A nanobody against glutathione-dependent peroxiredoxin

Our target is a glutathione-dependent peroxiredoxin: MRKKELQLILIINRRDNMQNYSLLFKDKRVAIFGLPGAFTPTCSSKHLPEYEAMADELLQHVDDIYCVSVNDKFVMDAWANSLNIEKVKTIPDGNGDFTSEILMLVDKSNKGFGKRSWRYSAILKDGVIEKMFIEEGKGHNVPTDYDPYEVSDPKTMLKYLKGE

Our starting nanobody is: QVQLQESGGGLVQAGGSLRLSCAASGRTEDIYFVGWFRQAPGKEREFVATVEWNGDDTVYADFVKGRFTLSRDNAKNMVYLQMNSLKPEDTAVYYCGALVRDPDSGIRSFDLYWGQGTQVTVSS

This is the structural model for those sequences.
């Protein structure tokens, strides 16, 4: 049983900075969602607040909920505080290592953002992807007004978690 | 459903080369990502290299340091890992893994599929 729990598919396995993800996800079923950036419009008005608002329902099915963004810890902490986030936890992926290993790192230089996360959500069980929801049209330097939010929302995730 | 079958493992001396193959079958049009992972005895499974099925975005683990090259032949539904300059530390079971769209869901979602693995042993 313990060996089975340690057989994690670590999408991220960087030697110096990312070993903590295997420990973070070990022996847990977790919800994660990735988004283009702290303080940006859709992330601040919809994605993060919606997961916070539904957190109690989601936490009946998962052990933790994580928001992943290519931002440093100081930015993520300030952002979460500004939105009064209490139940969703943040993962500051400032070097983009986690996001890159799951192939969600995209160039957003045409918005002046540099490299950022595509929008997605996933369920991880013991660090292994159980299910992933990826927004349509992932690419580099997509049109600056193209930022779909159709399947990575908490309602879609809750339906999956409930078997609906 | 997608099935993945690895081949090409074996015993090789340090400094040598091996080419791993992964044959994908079934609903291969639904593959989004495919890649290679490995697990050494007593260690956790670790990422080696991945690529988008219909794209050019390839990501390698840092320990690869240019020694391994991932390639694919979508016409044959094949994914390859060319491993050069092999070291004893590369000894592991190598797995092909794929993130595959779930066509039966009414929602754009993806599941992870695994092959059964192929053993690579690098002798010093």
């Amino acid at each position: 049983m313990r060996k089975k729990e340690l057989q994690l598919i670590l999408i991220i396995n960087r030697r110096d900075n990312m070993q903590n993800y295997s420990l973070l996800f070990k022996d847990k079923r977790v919800a994660i969602f990735g988004l283009p950036g702290a303080f940006t419009p859709t992330c601040s008005s919809k994605h993060l607040p919606e997961y916070e608002a539904m957190a109690d329902e989601l936490l009946q099915h998962v052990d933790d909920i994580y928001c992943v963004s290519v931002n440093d810890k100081f930015v993520m902490d300030a952002w979460a505080n500004s939105l009064n986030i209490e139940k969703v936890k943040t993962i500051p992926d400032g070097n983009g290592d986690f996001t890159s290993e799951i192939l969600m790192l995209v160039d957003k230089s045409n918005k002046g953002f540099g490299k950022r996360s595509w929008r997605y959500s996933a369920i991880l069980k013991d660090g292994v992807i159980e299910k992933m929801f990826i927004e349509e049209g992932k690419g580099h330097n997509v049109p600056t007004d193209y930022d779909p939010y159709e399947v990575s929302d908490p309602k879609t995730m809750l339906k999956y978690l409930k078997g609906e | 459903q997608v099935q993945l079958q690895e081949s090409g493992g074996g015993l090789v001396q340090a400094g040598g080369s091996l080419r791993l193959s992964c044959a994908a079958s079934g609903r291969t049009e639904d593959i989004y990502f495919v890649g290679w992972f490995r697990q050494a005895p007593g260690k956790e499974r670790e990422f080696v290299a991945t690529v988008e099925w219909n794209g050019d975005d390839t990501v390698y683990a840092d320990f690869v340091k240019g020694r391994f090259t991932l390639s694919r032949d979508n016409a044959k539904n094949m994914v390859y890992l060319q491993m050069n300059s092999l070291k004893p530390e590369d000894t592991a079971v190598y797995y092909c893994g794929a993130l595959v769209r779930d066509p039966d869901s009414g929602i754009r979602s993806f599941d992870l599929y695994w092959g059964q693995g192929t053993q690579v042993t690098v002798s010093s």

Residues are numbered sequentially along each chain, without antibody numbering. The binder's CDR3 lies along the target strand from Ile129 to Ile134, while CDR1 and CDR2 reach the target loops carrying Leu103, Met104, Lys138 and His140. Every structure and binding outcome here is a computational estimate, and none has been measured. Each mutant is compared with the parent, the best design so far.

1. If we introduce Tyr32Phe in CDR1, we see tighter predicted binding. Tyrosine touches only target Ile134, whereas phenylalanine also reaches Met104 and Lys138, although binder Phe33 lets go of Met104. Losing the hydroxyl probably suits this largely greasy patch. This mutant becomes the parent.

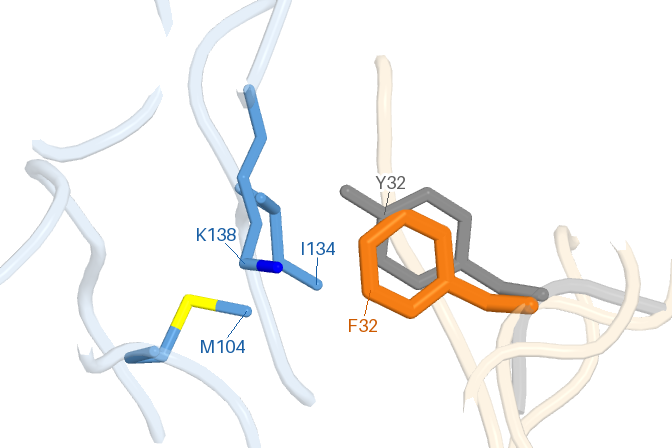
Tyr32Phe beside target Met104, Ile134 and Lys138, with the old side chain gray, the new one orange and the target blue. These views use one predicted model apiece and draw its polar contacts as dashes; a bond that most other predictions lack is treated as absent in the text.

2. Predicted affinity following Phe32Leu, Thr50Asn and Arg108Lys turns out far lower. No reliable complex emerges, so we can only consider what is at stake: the ring at 32, Thr50's contact with target Leu103, and Arg108's salt bridge to target Glu136 and hydrogen bonds to the Ile134 and Glu135 backbone. Lysine keeps the charge but offers fewer bonding directions.

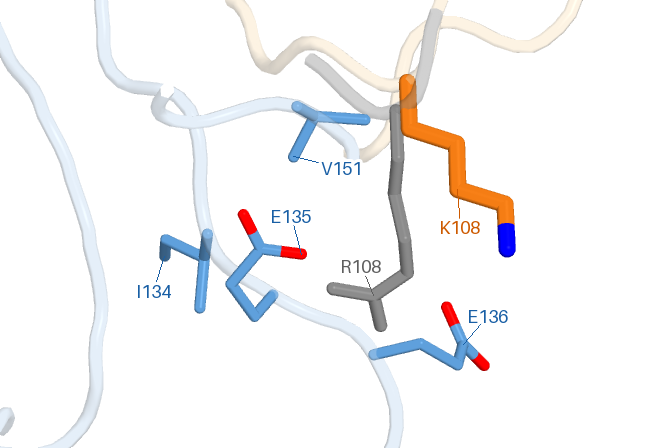
Arg108Lys with target Ile134, Glu135, Glu136 and Val151.

3. With Ile107Arg and Phe110Val applied, modelled binding is greatly reduced, and the docking is uncertain. In the parent, Ile107 rests on target Phe133, while Phe110 covers target Met132 and Ile134 and pairs backbones with Met132. Either the added charge or the missing ring could be responsible.

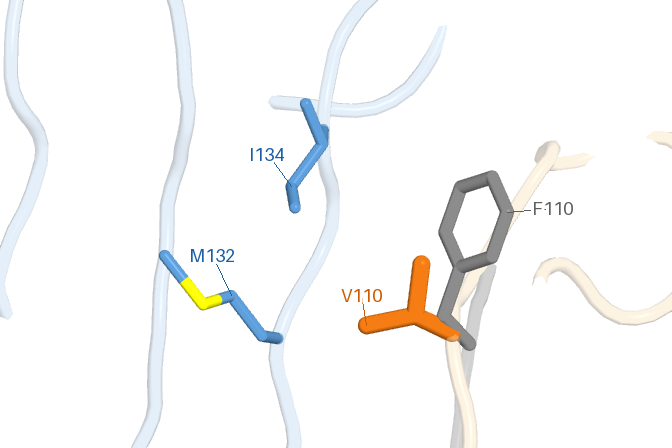
Phe110Val with target Met132 and Ile134.

4. The predicted effect of Glu52Leu, Ser109Asn and Leu112Trp is that binding gets much weaker. Leucine cannot make Glu52's salt bridge to target Lys138. The other substitutions add bulk where Ser109 meets target Lys131 and Phe133, and where Leu112 meets Ile129. Without a dependable structure, we cannot separate these effects.

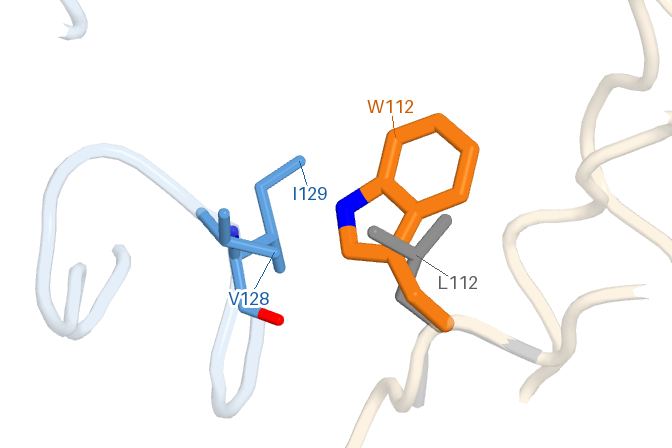
Leu112Trp, overlaid on the parent's pose, with target Val128 and Ile129.

5. If we introduce Glu52Ile, Arg108Ala and Ser109Val, we see far looser predicted binding. The binder finds no convincing position. Both salt bridges, to target Lys138 and Glu136, become impossible, which plausibly costs more than a valine beside target Phe133 could repay.

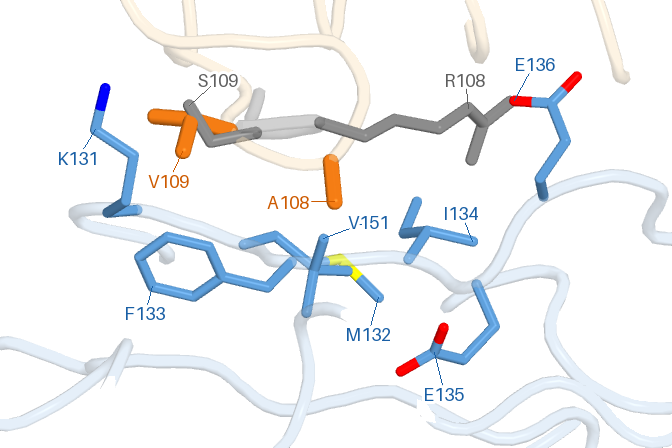
Arg108Ala and Ser109Val, overlaid on the parent's pose, with target Lys131 through Glu136 and Val151.

6. Computed affinity following Phe32Leu, Asp102Gln and Leu112Glu falls sharply, again with no trustworthy complex. Besides losing the ring, we neutralize Asp102, a salt-bridge partner of target Lys131, and put a charge where leucine touches hydrophobic target Ile129. Any of these may contribute.

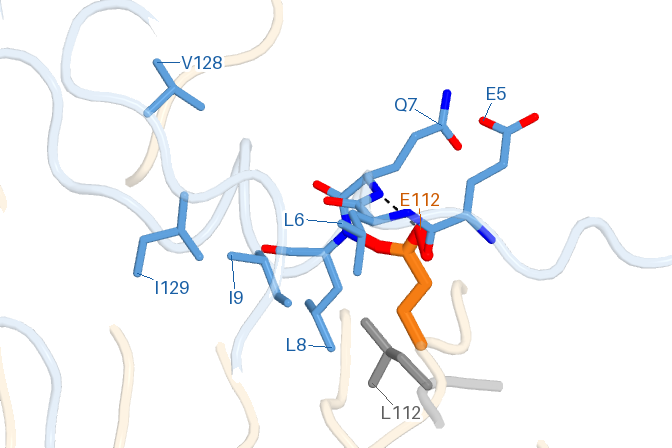
Leu112Glu with target Glu5 through Ile9, Val128 and Ile129.

7. With Val59Asn, Leu99Val and Arg108Val applied, binding is expected to be much reduced. In the parent, Val59 contacts target Ser100 and Leu103, and Leu99 contacts target Ile129 and Met132; the mutant's arrangement is unresolved. Every replacement of Arg108 so far accompanies a large predicted loss, but always alongside other substitutions.

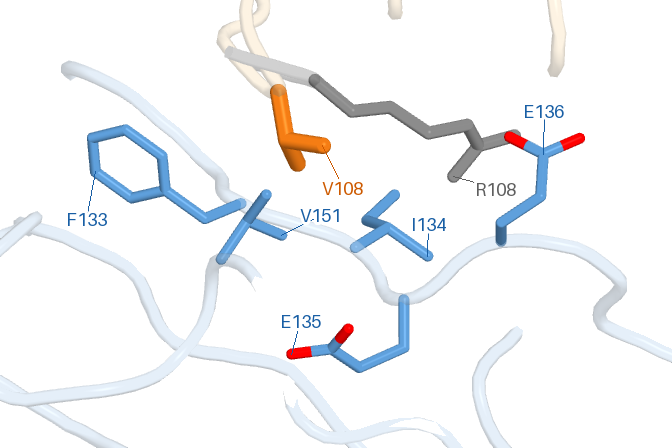
Arg108Val, overlaid on the parent's pose, with target Phe133 through Glu136 and Val151.

8. The expected effect of Asp57Arg alone is that binding gets far weaker. Aspartate hydrogen-bonds to target His140, whereas arginine merely grazes target Ser100 and Leu105, and binder Phe110 loses its packing against Met132. A long, positive side chain seems poorly suited to the neighbourhood of His140 and Lys138.

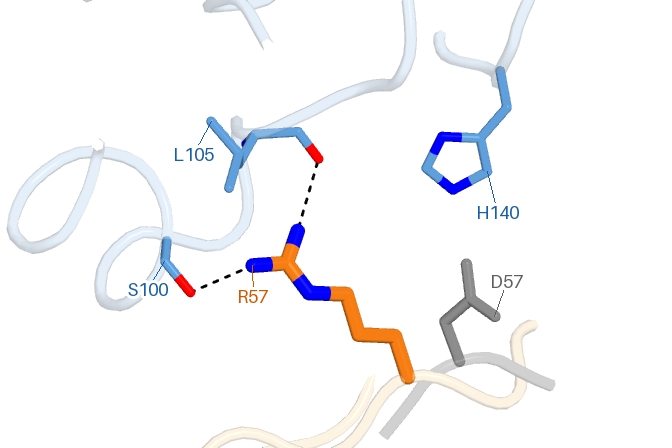
Asp57Arg with target Ser100, Leu105 and His140.

9. If we introduce Leu112Met, predicted binding holds about steady. Methionine keeps target Ile129 and adds Leu8, while binder Arg108 loses its hydrogen bond to the target Glu135 backbone. Gain and loss may cancel, and we keep the existing parent.

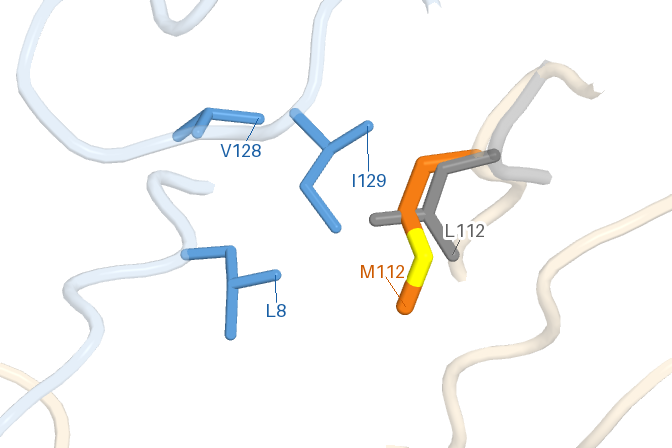
Leu112Met with target Leu8, Val128 and Ile129.

10. Modelled affinity following Phe33Trp and Leu112Trp turns out far lower. Phe33 sits against target Leu103 and Leu112 against target Ile129. Tryptophan may be too large at either spot, but we have no credible complex in which to check.

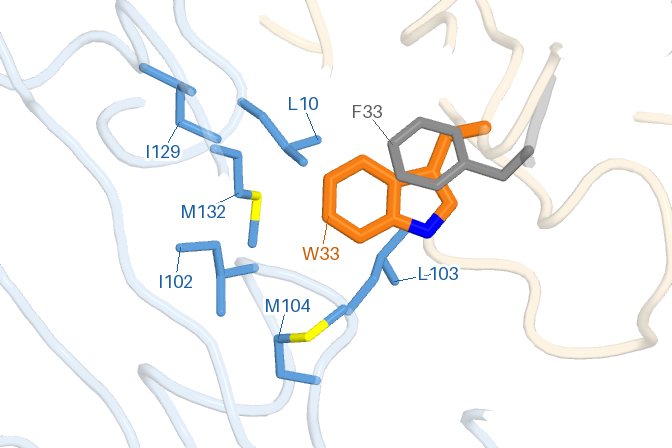
Phe33Trp with target Leu10, Ile102, Leu103, Met104, Ile129 and Met132.

11. With Phe33Asn and Leu112Met applied, predicted binding is enhanced. Asn33 still touches target Leu103, while Met112 only brushes target Ile129 and Glu130. Binder Phe32 now reaches Leu103 too, and Asp57 gains a salt bridge to target Lys138. Since Leu112Met alone changes little, the gain probably involves Asn33, whose smaller size may let its neighbours settle. Both substitutions enter the parent.

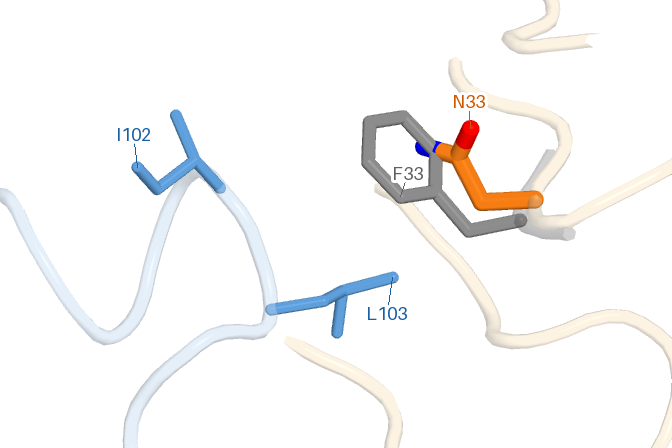
Phe33Asn with target Ile102 and Leu103.

12. The computed effect of Asp57Arg and Asp111Ile is that binding gets much weaker. Arg57 touches target Leu103 and hydrogen-bonds to the Leu105 backbone, but gives up Lys138 and His140. Ile111 still contacts target Lys131, without the salt bridge. Elsewhere, binder Leu99 and Ile107 lose contacts, and binder Asp62 approaches like-charged target Asp97. Asp57Arg is costly by itself in the earlier parent, so Ile111's share is unclear.

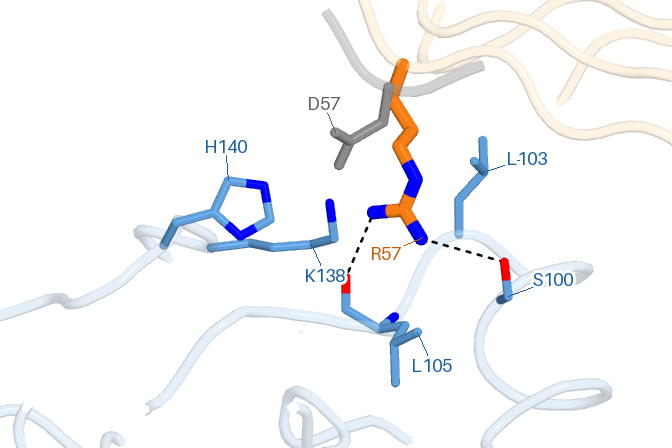
Asp57Arg with target Ser100, Leu103, Leu105, Lys138 and His140.

13. If we introduce Val34Ile, we see looser predicted binding. Neither residue makes lasting contact with the target, yet binder Phe32 loses target Leu103, and Ile107 loses target Val151 and Thr156. The extra bulk may shift the loops from within the nanobody.

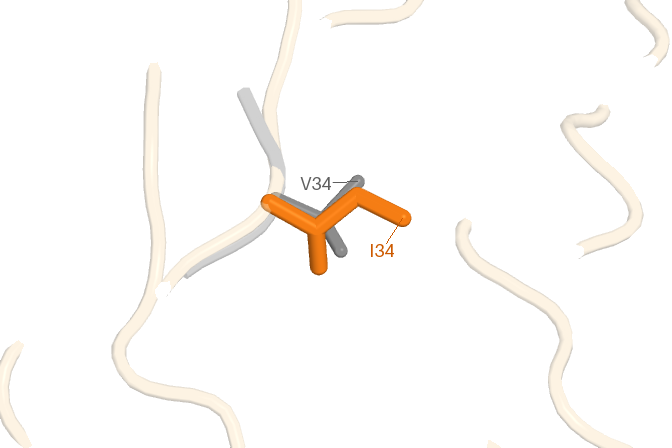
Val34Ile, with no target residue close enough to draw.

14. Computed affinity following Phe32Trp, Val51Leu and Phe110Met turns out far lower, with no well-defined complex. Val51 hardly reaches target Leu103, but both phenylalanines pack against target Ile134 and other hydrophobic residues. Enlarging one ring and replacing the other with a flexible chain may spoil that shared fit.

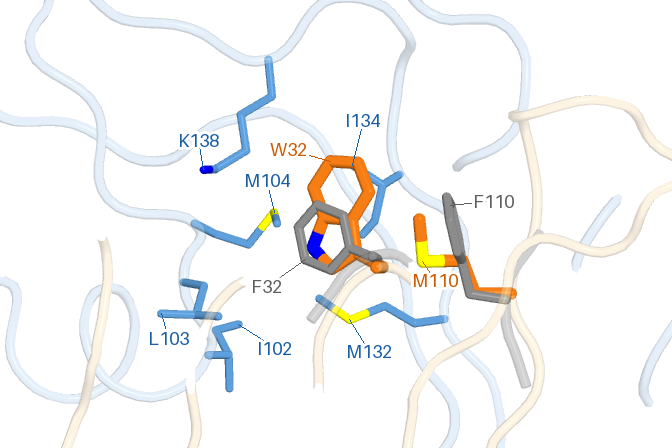
Phe32Trp and Phe110Met with target Ile102, Leu103, Met104, Met132, Ile134 and Lys138.

15. With Asn54Ser, Gly55Thr and Ile107Val applied, binding is predicted to be enhanced. Positions 54 and 55 make no persistent target contact before or after. Val107 keeps target Thr156 and trades Val151 for Phe133. However, binder Asp57 loses its bridge to Lys138, Leu99 loses Met132, and Asp62 nears target Asp97. These contacts do not explain the gain, and no single substitution can take the credit. We carry all three forward.

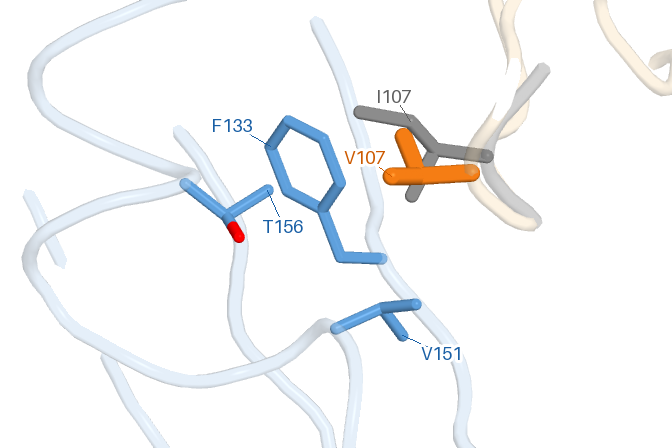
Ile107Val with target Phe133, Val151 and Thr156.

This last mutant is our best design: QVQLQESGGGLVQAGGSLRLSCAASGRTEDIFNVGWFRQAPGKEREFVATVEWSTDDTVYADFVKGRFTLSRDNAKNMVYLQMNSLKPEDTAVYYCGALVRDPDSGVRSFDMYWGQGTQVTVSS

It carries Tyr32Phe, Phe33Asn, Asn54Ser, Gly55Thr, Ile107Val and Leu112Met. Its interface is confidently modelled, and it is predicted to bind far better than the starting nanobody.

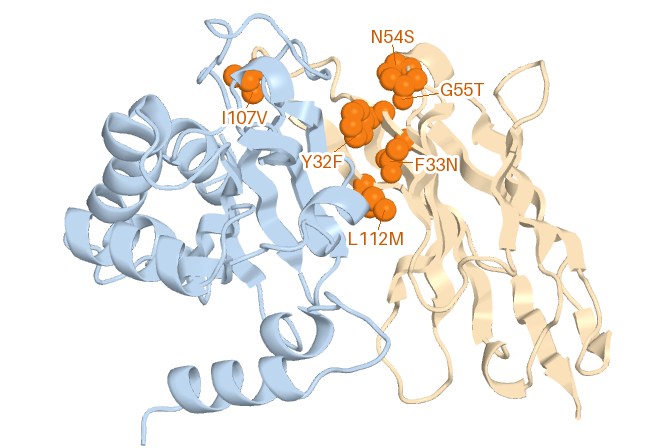
The final complex, with the target pale blue, the binder pale orange and the substituted side chains as orange spheres.

So what does this target want? The predictions favor a hydrophobic centre, with binder Phe32 against target Leu103, Met104 and Ile134, and Phe110 against Ile134 while its backbone pairs with Met132. They favor a modest side chain at 33, a compact hydrophobic one at 107, and leucine or methionine at 112. Around that centre, they favor complementary charges: binder Glu52 for target Lys138, Arg108 for Glu136, Asp102 and Asp111 for Lys131, and framework Glu44 for Lys26.

The clearest things to avoid are arginine at 57 and isoleucine at 34, each predicted to be unfavorable on its own. The predictions also discourage tryptophan at 32, 33 or 112, replacing Phe110, and removing those Glu52, Asp102, Arg108 or Asp111 salt bridges, though that evidence comes only from combined substitutions.